How does a small protein grip a surface where greasy side chains sit among charged and polar ones? The nonpolar patches offer places to pack, but each polar group covered gives up water and needs a new partner. That is the problem at this site on the DUF2023 domain-containing protein from Azomonas macrocytogenes.

Target sequence: MAQSTYQVKPPAVACFGQYLYEYRKGVRQLFMLTMSPNEAQGMKKRLERESIDCHIQEICPTKVNLYFGRTSCVEVVRAIVNKPLYELTSEEDFILGTLLGYDIQQQCLRFLTRTGRQSQERMVIH

Starting minibinder, 77 residues: SKLEEIIAELQNDLYVFFRQKYGFEPQSPDALKEAVEEFIEENGEYELSNGETLTSEQVRELAAEILDKFIKKRRRR

Computed backbone of the complex, before any changes:
Amino acid sequence: MAQSTYQVKPPAVACFGQYLYEYRKGVRQLFMLTMSPNEAQGMKKRLERESIDCHIQEICPTKVNLYFGRTSCVEVVRAIVNKPLYELTSEEDFILGTLLGYDIQQQCLRFLTRTGRQSQERMVIH
Amino acid sequence: SKLEEIIAELQNDLYVFFRQKYGFEPQSPDALKEAVEEFIEENGEYELSNGETLTSEQVRELAAEILDKFIKKRRRR
């Protein structure tokens, strides 16, 4: 497949339109983008016009994570992403990765690794 | 503090990168070092959201502090 012309360094704003397309097609139910607070406020206004729920997590004064998608998914995000992502429990981490539509087998392996339920021999197989 | 903000930003970006690239968390210091080198290769010099830039060596040093923190946190669980 030939590459289309696009920006060499696409910002989070450039990915937002593709995510809305995926959302409307039902491909994924929850999305996350990292951006500045000002960008996030702009995206929030767009999402409100589209009646799509969202949650903003502050990382530092100049950087936030914006989550958006199905209301039930965003409500779960609100319940668990009330702390830095590195502080999520293994269960919370698994929930988030699964909701974001990452590869299920990888998320299961990640959970087993974090909780010490998978031997090193078995994990080496990939 | 400024250092705490830098660590928070880097931790978030490494967390996102690990999840997107590998789908699992590195289990050992060697595995983390490998993942951090891949992060450096894909990003070049790490630019903080305030415009400041960290060298690859600064990223490695901060990532080492992050790993130590994660290991200690897991021991408490």

All structures and effects here are computed from models of the binding interface, with nothing measured. Every mutation is in the binder, and each trial is compared with the working design, the best so far, which is initially the starting sequence.

What does K73P do in helix 3?

Prediction: The modelled interaction gets weaker. Lysine forms a salt bridge with target E87, and the variant cannot be placed confidently. Proline lacks the charge and disrupts helices, so either could be responsible.

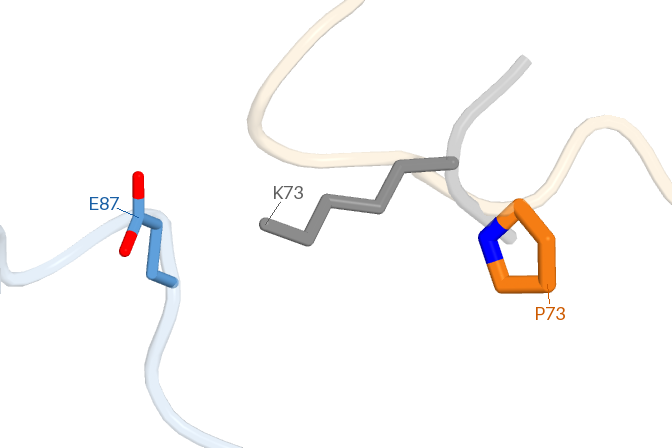
K73P near target E87, with the old side chain gray, the new one orange and target residues blue. In every panel, a dashed line is a polar contact in that particular model; the text goes by what most predictions agree on, which may be fewer bonds.

How does the binder respond to E5A and Q11W in helix 1, with F70I in helix 3?

Prediction: Computed affinity decreases. E5 rests on target P61, Q11 hydrogen-bonds to target Y86, and F70 packs against that same tyrosine. Both Y86 partners change shape at once, but with no reliable pose, the cause stays open.

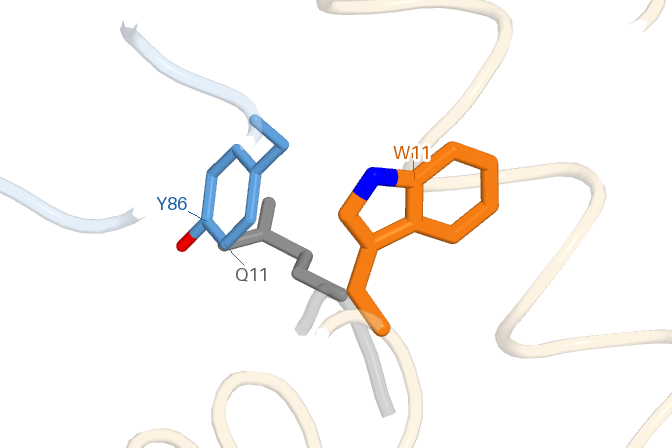
Q11W beside target Y86.

What follows from R19P and Y22E in helix 1, plus E25K in the next loop?

Prediction: Modelled binding weakens, and the pose is uncertain. R19 makes a salt bridge with target D93, hydrogen-bonds to its backbone and to Q107, and packs on Y102 and R110. Proline cannot reproduce this network, making it a plausible culprit. However, E25K also reverses a charge paired with target R114, while Y22 only grazes target Q106.

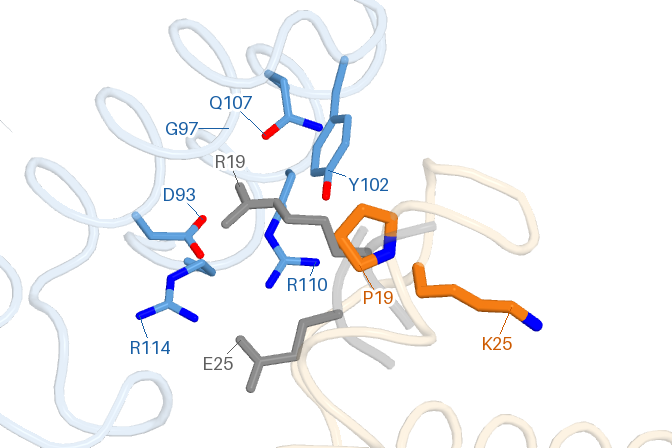
R19P and E25K near target D93, Y102, Q107, R110 and R114.

What about F24M, E25R and Q27N, all in that loop?

Prediction: Computed affinity is about unchanged. M24 and N27 keep their predecessors' packing on target R110 and T113. R25 loses the salt bridge to target R114 and lies near both arginines, yet packs on R110. The loop seems tolerant, though opposing effects could cancel.

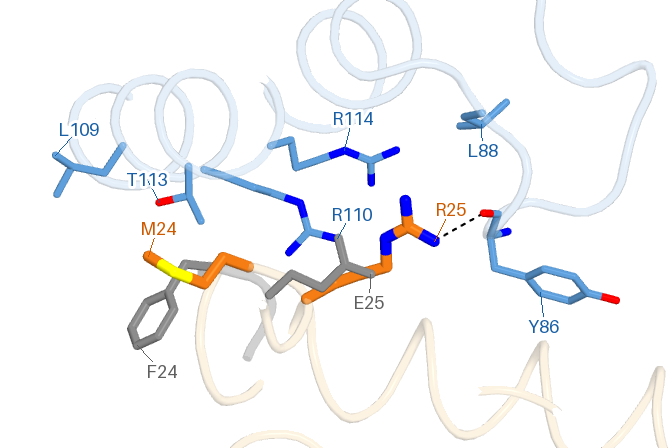
E25R and F24M near target R110, T113 and R114.

How do E5D, the loop mutation S49R and K69Q fare together?

Prediction: The modelled interaction gets much weaker, with no dependable pose. S49 hydrogen-bonds to target T62 and nestles against K63, where a long, positive arginine might crowd and repel. E5D also shortens the side chain touching target P61, and K69 has no steady contact to lose. None is tested alone.

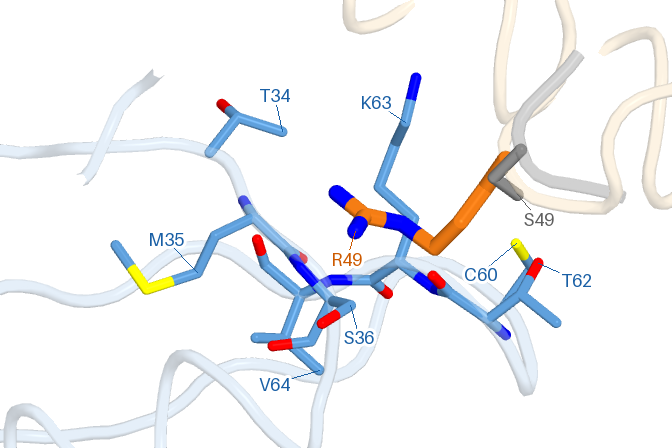
S49R laid onto the earlier design's pose, near target T62 and K63.

What happens when Y15F removes a single hydroxyl from helix 1?

Prediction: Computed affinity falls sharply. Y15 packs on target L85 and hydrogen-bonds to D93. Phenylalanine keeps the ring but yields no confident placement, suggesting that the bond to the aspartate helps anchor the helix.

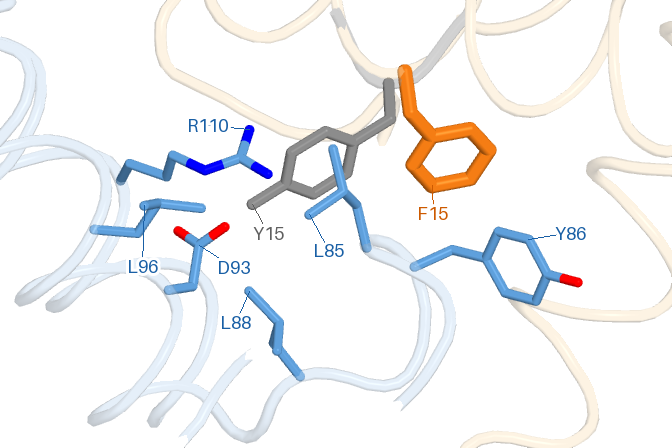
Y15F near target L85 and D93.

And Y15R, combined with the loop mutations G23W and S49W?

Prediction: Again the modelled interaction is far weaker, and the pose is unresolved. Arginine could in principle pair with target D93, but lacks tyrosine's ring for L85. The tryptophans add bulk where G23 skims target Q106, Q107 and R110 and where S49 meets T62. Any of these could hurt.

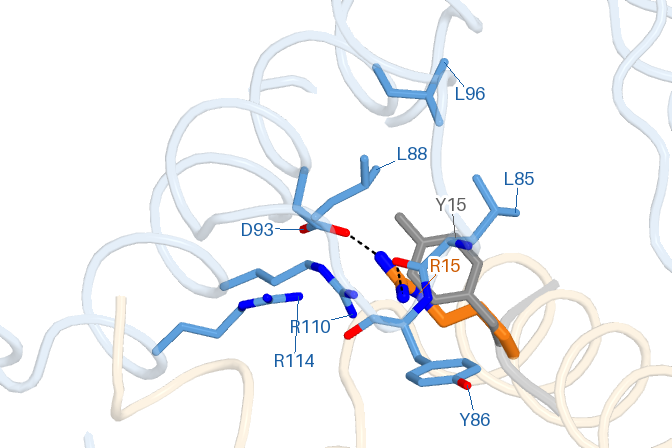
Y15R near target L85, D93 and R110.

Where do N12M in helix 1, E25D and the terminal R77Y lead?

Prediction: Modelled affinity decreases, without a trustworthy pose. N12 packs on target I59 and hydrogen-bonds to N65, a polar role that methionine fills poorly. E25D shortens the partner of target R114, while R77 has no steady contact. The lost amide is one possible explanation.

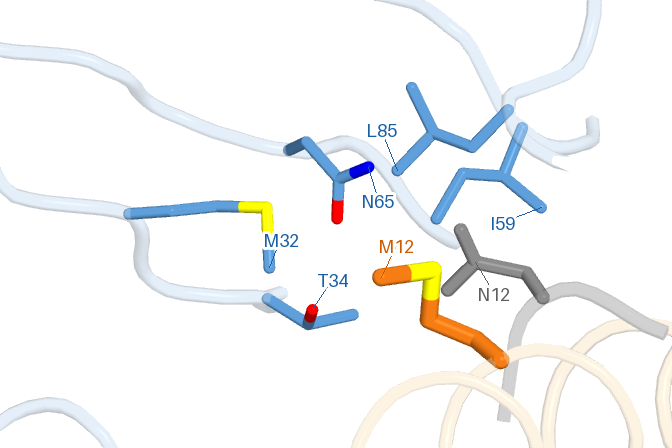
N12M near target I59 and N65.

What if Y15F comes with Q27M and K69R?

Prediction: The computed interaction gets weaker, and placement is again doubtful. Q27 touches target T113 and K69 has no regular partner. The missing hydroxyl for target D93 fits the decline, but the contacts do not explain why it is milder than with Y15F alone.

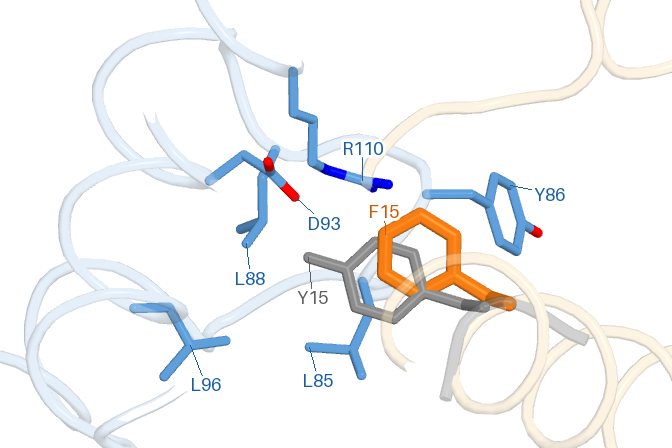
Y15F, from the combined variant, near target L85 and D93.

How does the trio N12V, Q27L and K73N behave?

Prediction: There is a large drop in modelled affinity, and no clear pose. Valine cannot hydrogen-bond to target N65, asparagine cannot form a salt bridge with E87, and leucine replaces the polar side chain against T113. These costs may add up.

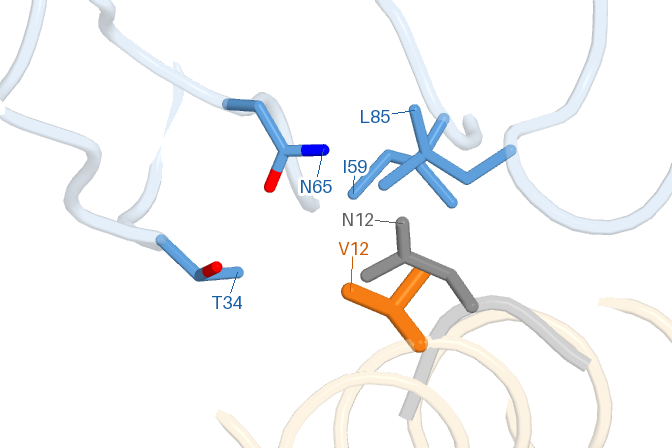
N12V near target I59 and N65.

What comes of E5D, N12Y and R19F along helix 1?

Prediction: Computed binding becomes much weaker, with the binder's position uncertain. Besides the shorter side chain by target P61, rings replace the polar partners of target N65 and D93. Aromatic bulk seems a poor substitute, though the effects cannot be separated.

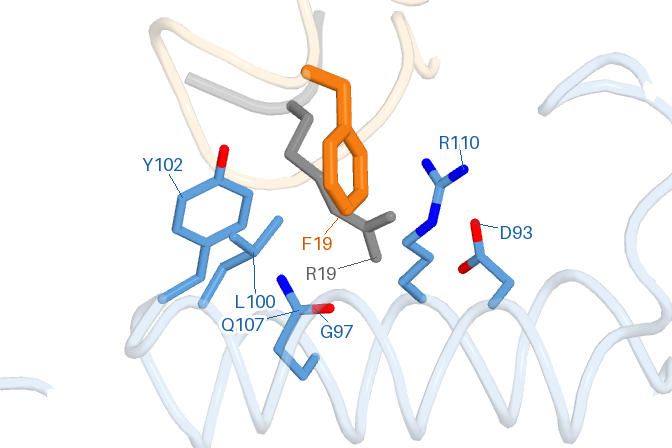
R19F near target D93, Y102, Q107 and R110.

What is the effect of E5M, Q11R and F70K?

Prediction: The modelled interaction weakens. M5 still packs on target P61. R11 touches target Y86 without glutamine's hydrogen bond, and K70 loses the phenylalanine's contact with it altogether. Poorer coverage of that ring is a reasonable inference.

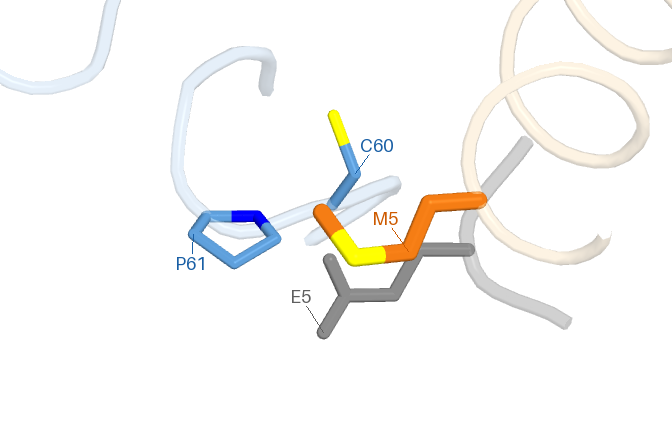
E5M beside target C60 and P61.

Suppose A8D and V16T in helix 1 are joined by F24Y: what then?

Prediction: Computed affinity goes down, and no pose is convincing. A8 brushes target I59, V16 packs on M32 and F24 on R110. All three become more polar, which may be costly beside the nonpolar I59 and M32.

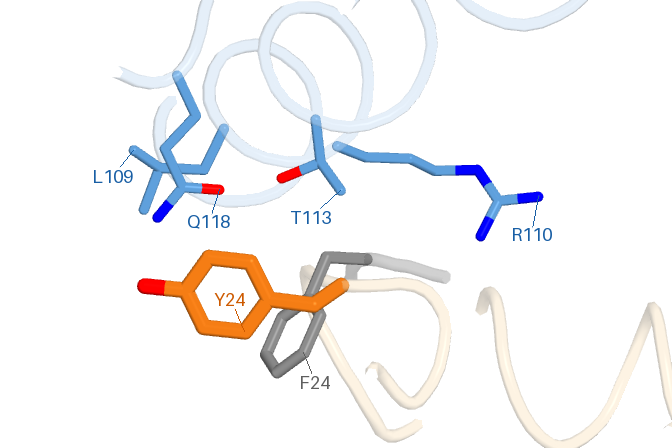
F24Y near target L109, R110 and T113.

What does Y15L do by itself?

Prediction: Modelled binding is far weaker, with no secure placement. Leucine could suit target L85 but offers D93 no hydrogen bond. As with phenylalanine, hydrophobicity alone appears insufficient.

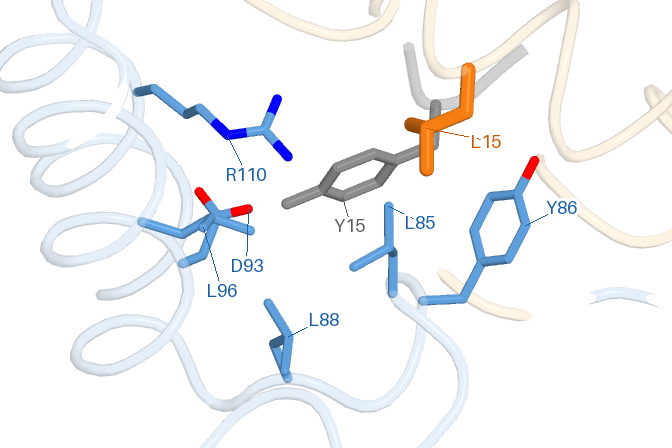
Y15L near target L85 and D93.

How about Q11E, with N43H in helix 2 and E45S in the loop beyond?

Prediction: Computed affinity increases. E11 keeps the packing on target Y86 but loses the hydrogen bond. H43, like the asparagine before it, has no steady contact, and S45 now just grazes target M1. The binder shifts, and its A8 packs on target I59. The new seating may explain the gain, but no single mutation can be credited. All three enter the working design.

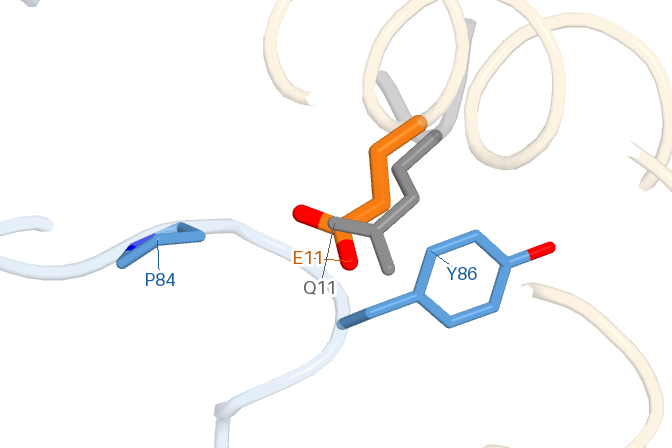
Q11E near target P84 and Y86.

On this new background, what does N12E do?

Prediction: The modelled interaction gets much weaker, and the pose becomes unreliable. Glutamate is longer than asparagine, brings a charge next to target I59 and cannot donate a hydrogen bond to N65. Together with the other replacements here, this suggests a need for a small, neutral amide.

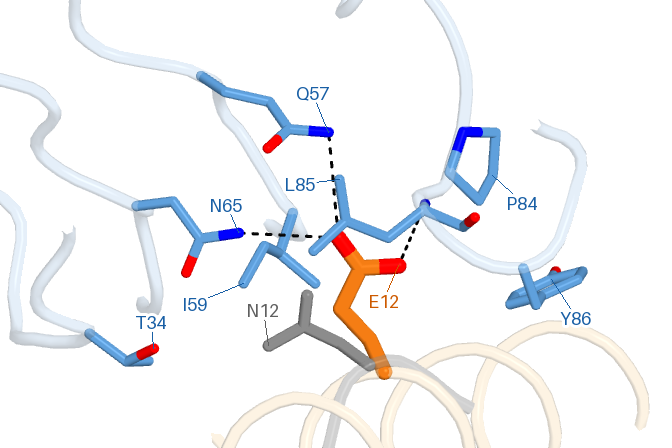
N12E near target I59 and N65.

What happens when F24S puts a small side chain in the loop?

Prediction: Modelled affinity rises. In the working design, F24 packs on target L109 and R110. Serine keeps only the R110 contact, while binder E25 gains a hydrogen bond to target Y86. Less bulk may let the loop settle more favorably. F24S is carried forward.

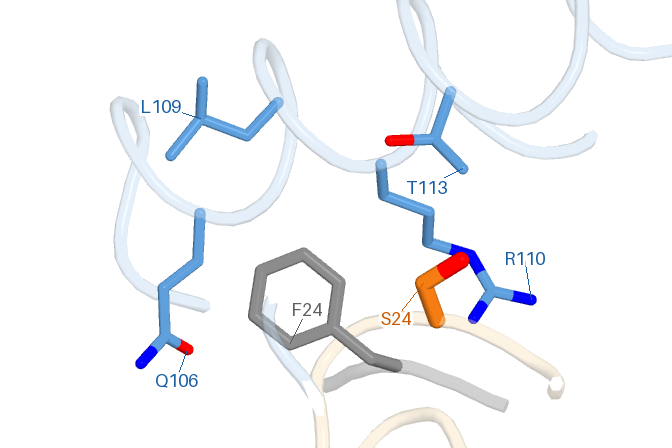
F24S near target L109, R110 and T113.

What results from E5D, R74W in helix 3 and R77Q?

Prediction: The computed interaction gets stronger. D5 keeps glutamate's packing on target C60 and P61, and position 77 still has no steady contact. R74 packed on target R114, whereas tryptophan lies against both R114 and Y86. Binder L67 now reaches Y86 too, and F70 exchanges contact with target R114 for E87. Better coverage of Y86 and the removal of a positive charge beside R114 could both help, although R74W is not isolated. All three are kept.

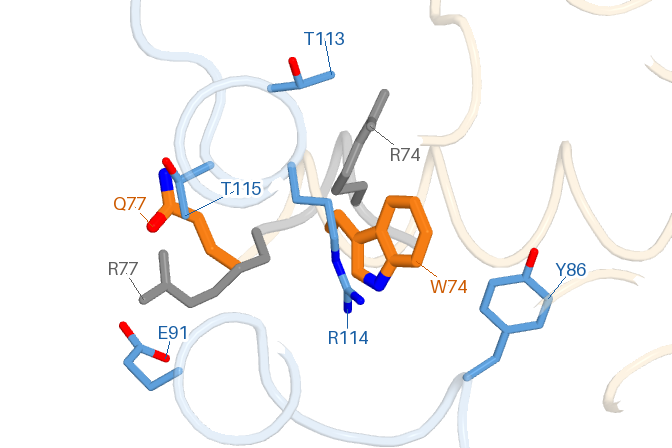
R74W and R77Q near target Y86, T113 and R114.

This is the best design overall, carrying E5D, Q11E, F24S, N43H, E45S, R74W and R77Q. Its interface is confidently modelled, and its predicted binding is far stronger than at the start.

Final sequence: SKLEDIIAELENDLYVFFRQKYGSEPQSPDALKEAVEEFIEEHGSYELSNGETLTSEQVRELAAEILDKFIKKWRRQ

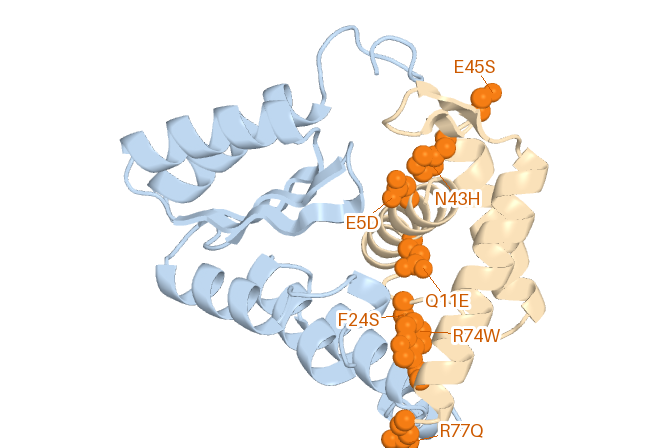
The final complex, with the target pale blue, the binder pale orange and side chains that differ from the start as orange spheres.

So what does this target want? The predictions favor precise polar partners on helix 1. Single mutations give the clearest support to tyrosine at 15, for target L85 and D93, and asparagine at 12, for I59 and N65. Binder R19 also pairs with D93, while E9 and D13 pair with target K63. On helix 3, the best model covers target Y86 with the hydrophobic I66, L67, F70 and W74, and K73 meets target E87. In the loops, it favors a small serine at 24, which accompanies E25 bonding to target Y86 and R110, and retains S49 against T62.

The predictions argue against removing the hydroxyl at 15, replacing the amide at 12 or putting proline in the contacting helices. More tentatively, since the evidence comes from combined mutations, they disfavor losing R19, adding bulk at 49 and placing charge at 8 or 70.